The target is the NIF system FeS cluster assembly NifU N-terminal domain-containing protein from Verrucomicrobiota.

Target sequence: MTENSLHREIIELHAQNPHCKQKLEDFSRQGFFQSEKTGNQCDLQLLVVSGVITQVGYHLQGSALATAAASLLAIEIQGMNTADANRLAQHIVLYLMDSTDDSLPGDLCVYESIRRFPERFDCALLPWRTLLIALEE

Starting nanobody, numbered sequentially: QVQLQESGGGLVQAGGSLRLSCAASGNVRHIYKMGWYRQAPGKEREFVAGIKGSSTNYADSVKGRFTISRDNAKNTVYLQMNSLKPEDTAVYYCAAFNIIRMEDYWGQGTQVTVSS

All structures and outcomes here are computed predictions, untested by experiment.

## Candidate 1

Does Arg29→Gln/Tyr32→Arg/Lys33→Leu make this binder stickier to the target?

Prediction: No, less sticky. In the starting binder's CDR1 loop, Arg29 and Lys33 form salt bridges with target Glu136 and Asp98, while Tyr32 rests on target Leu94. The candidate removes both charge pairs and puts a charge where the ring was. It cannot be placed reliably, and no single mutation can be blamed.

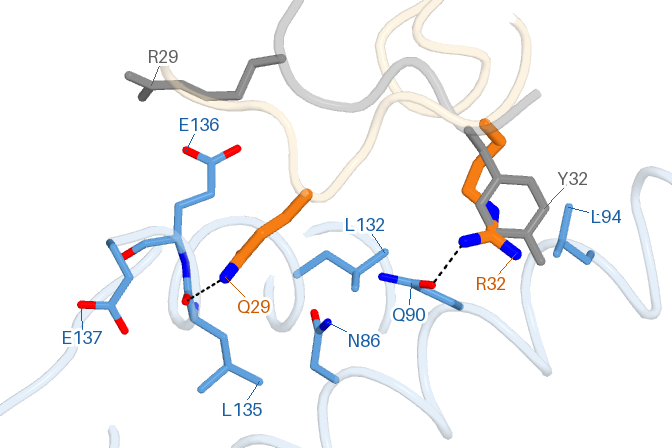
Tyr32→Arg and Arg29→Gln near target Leu94 and Glu136, with old side chains gray, new ones orange and target residues blue. The close-ups each come from a single predicted structure, whose polar contacts are dashed; the text follows the consensus of the predictions, so the two can differ.

## Candidate 2

Will the target be bound less tightly after Ile100→Val?

Prediction: No, about equally tightly. Either side chain at this CDR3 position packs against target Phe33, Leu132 and Ile133, and the backbone keeps its hydrogen bond to target Arg129. Isoleucine's extra carbon seems dispensable. The starting sequence remains the working design.

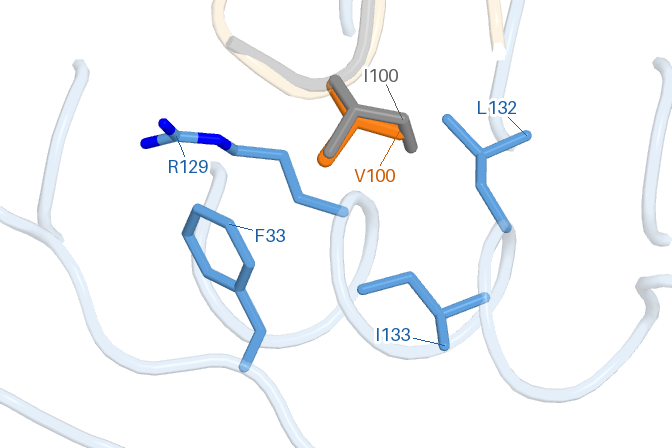
Ile100→Val beside target Phe33, Arg129, Leu132 and Ile133.

## Candidate 3

Is His30→Tyr/Tyr32→Leu tolerated without loss of affinity?

Prediction: No, affinity is lost. The binder's His30 touches and hydrogen-bonds to target Glu136, and Tyr32 covers target Leu94. Changing both leaves no dependable pose, so their separate effects are unknown.

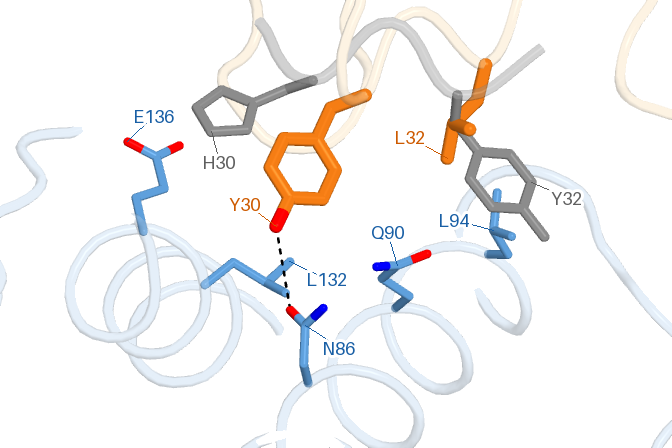
His30→Tyr and Tyr32→Leu near target Leu94, Leu132 and Glu136.

## Candidate 4

Is Phe97→Trp a stronger binder, a weaker binder, or no change?

Prediction: A stronger binder. Both rings at this CDR3 position lie against Leu94 and Met97 on a target helix. Tryptophan's broader face probably covers that hydrophobic patch more fully. This becomes the working design.

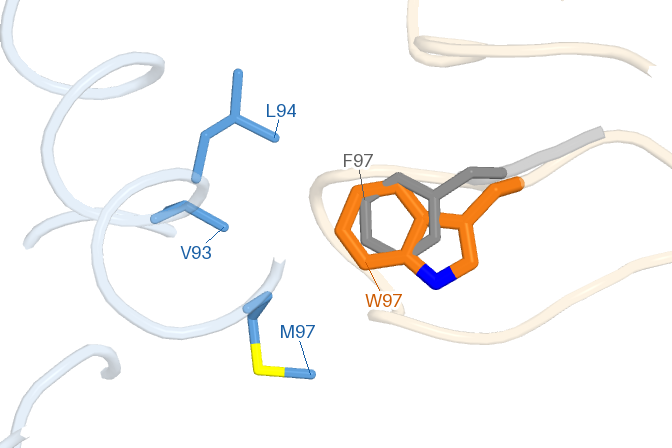
Phe97→Trp beside target Val93, Leu94 and Met97.

## Candidate 5

Is binding lost with Tyr32→Gly/Ile99→Asp/Arg101→Leu?

Prediction: Yes, binding declines sharply, with no credible pose. The binder gives up its ring on target Leu94, Ile99's packing against target Gln90, Val93 and Leu94, and Arg101's salt bridge to target Glu36. Burying aspartate on a mostly nonpolar surface is plausibly costly, though it is not tested alone.

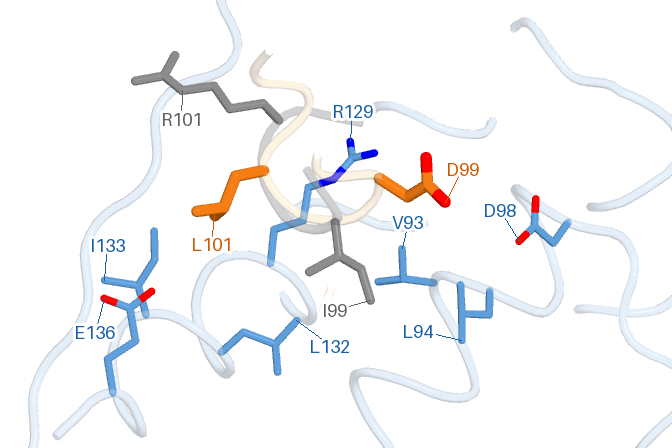
Ile99→Asp and Arg101→Leu with target Val93, Leu94, Arg129 and Leu132.

## Candidate 6

Does Met102→Phe make the binder stickier?

Prediction: No, less sticky. Like methionine, phenylalanine at this CDR3 position touches target Val93, Met97, Leu125 and Arg129, but the binder's Trp97 loses contact with target Leu94. The rigid ring may disturb nearby packing that a flexible chain accommodates.

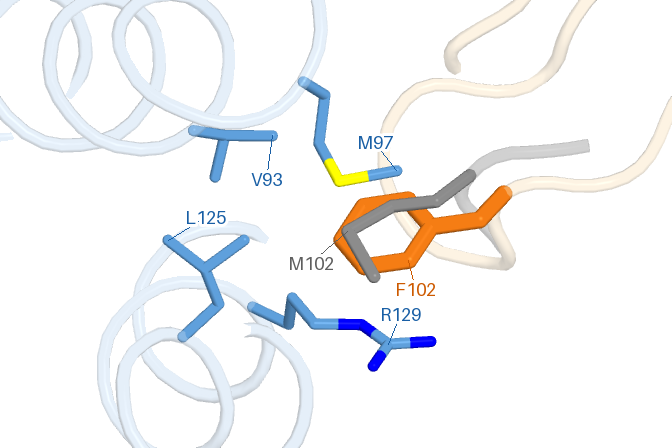
Met102→Phe among target Val93, Met97, Leu125 and Arg129.

## Candidate 7

Will the target be held less tightly after Trp97→Tyr?

Prediction: Yes, much less tightly. Tryptophan's packing on target Leu94 and Met97 gives way to an uncertain pose. Since the starting phenylalanine fits here, smaller size is an incomplete explanation; tyrosine's hydroxyl may be unwelcome on this nonpolar patch.

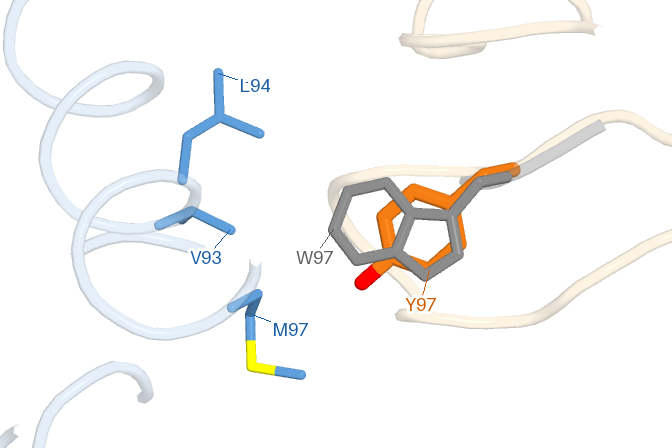
Trp97→Tyr beside target Val93, Leu94 and Met97.

## Candidate 8

Is Tyr32→Asn tolerated without loss of affinity?

Prediction: No, much affinity is lost, and the binder has no trustworthy placement. A small polar amide is probably a poor substitute for the ring against target Leu94. This lone mutation shows how much can depend on one modest-looking contact.

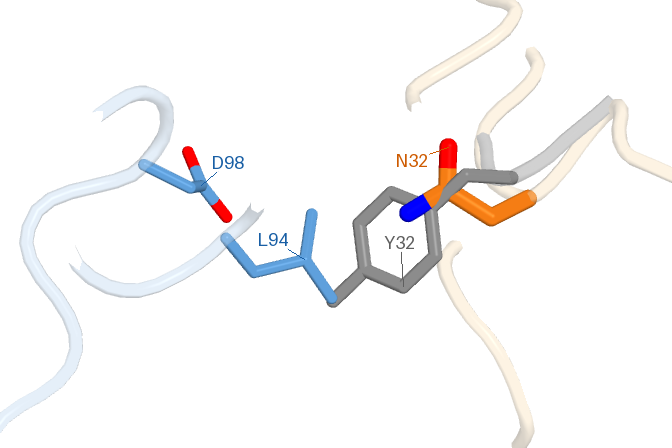
Tyr32→Asn, laid onto the earlier design's pose, near target Leu94 and Asp98.

## Candidate 9

Where does Lys33→Arg/Arg101→Thr belong: stronger binder, weaker binder, or no change?

Prediction: Stronger binder. The binder's Arg33 preserves the salt bridge to target Asp98, while its Lys52 loses one to that same residue. Thr101 gives up arginine's bridge to target Glu36 and only grazes target Arg129. Arginine's broad charged group may suit Asp98, but the contacts do not explain the gain. Both mutations enter the working design.

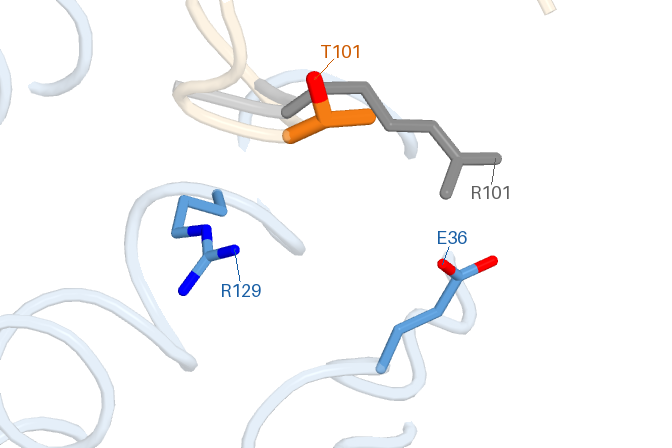
Arg101→Thr near target Glu36 and Arg129.

## Candidate 10

Is binding lost with His30→Phe/Lys52→Glu/Ile100→Val?

Prediction: No, it is gained. The binder's Phe30 loses histidine's hydrogen bond to target Glu136, but still packs against that residue and target Leu132, and now reaches target Ile133. Val100 retains isoleucine's contacts. In CDR2, Glu52 replaces a lysine that only brushed target Asp98, bringing like charges together. Wider hydrophobic packing at position 30 is a plausible, unisolated cause of the gain. All three mutations join the working design.

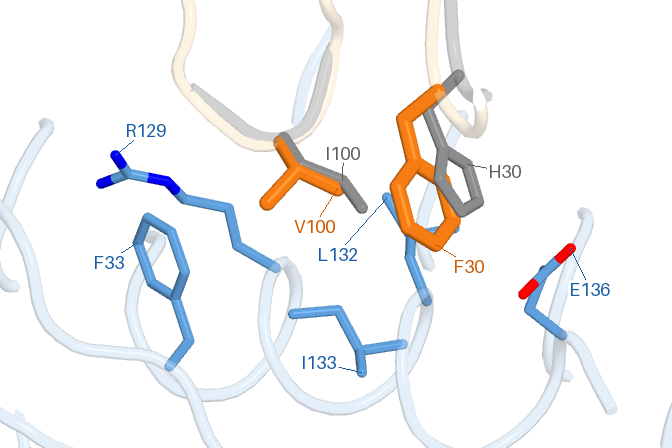
Ile100→Val and His30→Phe with target Phe33, Leu132, Ile133 and Glu136.

## Candidate 11

Does Phe30→Leu/Tyr32→Gly make the binder stickier?

Prediction: No, far less sticky. CDR1 loses two rings, one against target Leu132, Ile133 and Glu136, the other against target Leu94, and no convincing pose emerges. With glycine removing a whole side chain alongside it, leucine cannot be judged separately.

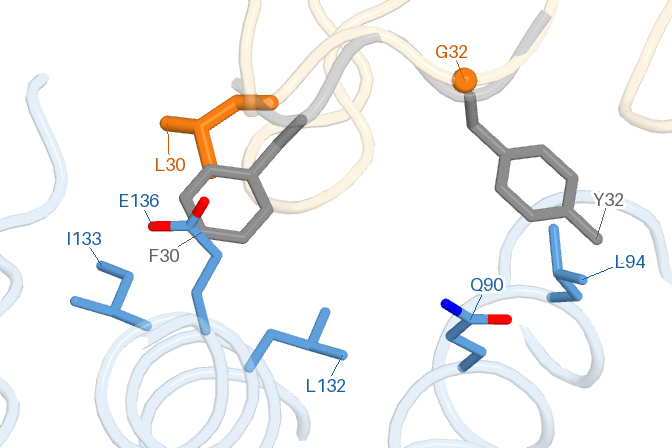
Phe30→Leu and Tyr32→Gly, laid onto the earlier design's pose, near target Leu94, Leu132, Ile133 and Glu136.

## Candidate 12

Will the target be bound less tightly after Arg29→Asn/Tyr32→His/Ile99→Lys?

Prediction: Yes, far less tightly, with the pose unresolved. The mutations remove the salt bridge to target Glu136, put a smaller, more polar ring at the target Leu94 contact, and introduce a charge where isoleucine meets target Gln90, Val93, Leu94 and Leu132. Any of these could contribute.

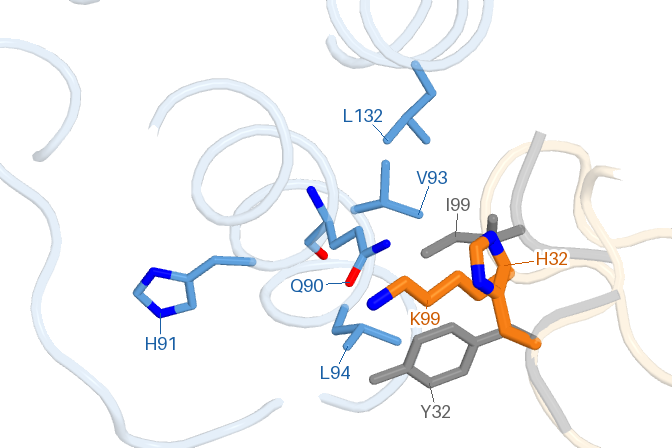
Ile99→Lys and Tyr32→His, laid onto the earlier design's pose, near target Gln90, Val93, Leu94 and Leu132.

## Candidate 13

Is Phe30→Tyr/Ile99→Leu tolerated without loss of affinity?

Prediction: No, affinity drops. The binder's Tyr30 hydrogen-bonds to target Glu136 but leaves target Leu132 and Ile133, and Leu99 also loses Leu132. Neighbors rearrange: binder Tyr32 shifts from target Leu94 to Gln90 and Leu132, binder Arg33 meets Leu94, and binder Met102 leaves target Val93. The new contacts apparently fail to repay the lost packing.

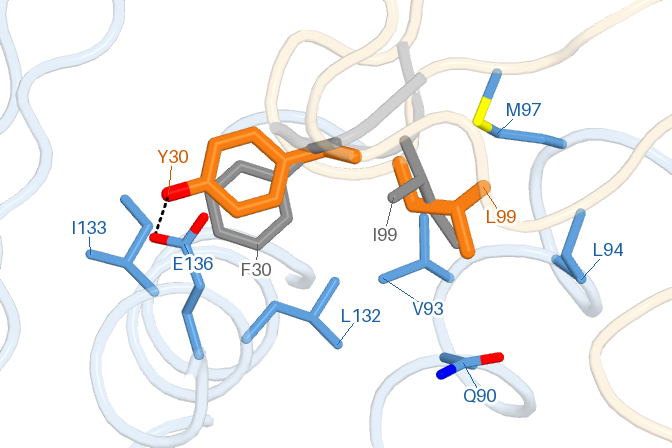
Ile99→Leu and Phe30→Tyr with target Val93, Leu94, Leu132, Ile133 and Glu136.

## Candidate 14

Is Met102→Leu a stronger binder, a weaker binder, or no change?

Prediction: Essentially no change. Leucine keeps methionine's contacts with target Met97 and Arg129 but misses target Val93 and Leu125, suggesting that an aliphatic side chain need not reach all four. The working design keeps methionine.

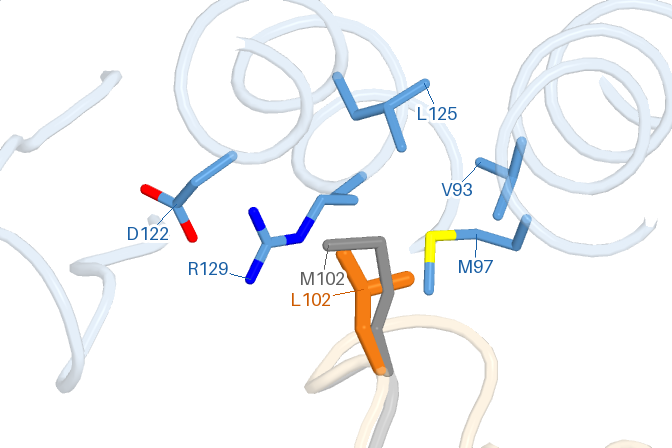
Met102→Leu among target Val93, Met97, Leu125 and Arg129.

## Candidate 15

Is binding lost with Phe30→Lys?

Prediction: Yes, binding declines steeply, and the model finds no reliable pose. Lysine could in principle pair with target Glu136, but it replaces a ring that also covers target Leu132 and Ile133. A flexible, charged chain probably suits those hydrophobic residues poorly.

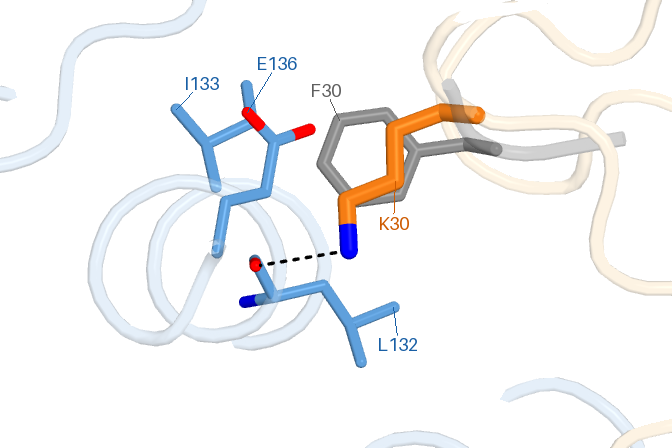
Phe30→Lys near target Leu132, Ile133 and Glu136.

## Candidate 16

Does Tyr32→Phe make the binder stickier?

Prediction: No, about equally sticky. Phenylalanine keeps the contact with target Leu94 and adds one with target Gln90, suggesting that the ring matters more than the hydroxyl. Tyrosine stays in the working design.

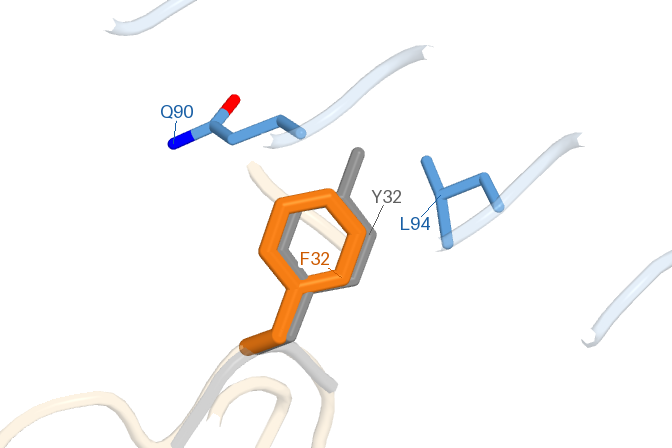
Tyr32→Phe beside target Gln90 and Leu94.

## What this target wants

The best design is candidate 10, carrying His30→Phe/Lys33→Arg/Lys52→Glu/Phe97→Trp/Ile100→Val/Arg101→Thr. It is predicted to bind far better than the start, with moderate confidence in the modelled interface.

Final sequence: QVQLQESGGGLVQAGGSLRLSCAASGNVRFIYRMGWYRQAPGKEREFVAGIEGSSTNYADSVKGRFTISRDNAKNTVYLQMNSLKPEDTAVYYCAAWNIVTMEDYWGQGTQVTVSS

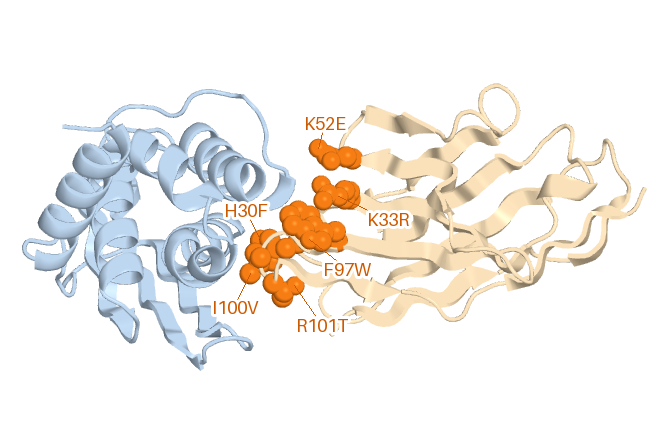
The whole final complex, with the target pale blue, the binder pale orange and side chains that differ from the start as orange spheres.

The predictions favor hydrophobic coverage of the target's helical surface around Val93, Leu94, Met97, Leu132 and Ile133. In the binder's CDR3, that means tryptophan at 97, isoleucine or valine at 100, and methionine or leucine at 102. Isoleucine at 99 looks worth keeping, though it is never changed alone. In CDR1, they favor phenylalanine at 30 and tyrosine or phenylalanine at 32, flanked by arginines at 29 and 33 that pair with target Glu136 and Asp98. The salt bridge to target Glu36 appears expendable.

The clearest things to avoid in the binder are lysine at 30, asparagine at 32, tyrosine at 97 and phenylalanine at 102, each predicted to weaken binding on its own. Charges at 99 also look risky, although that evidence comes only from combined mutations.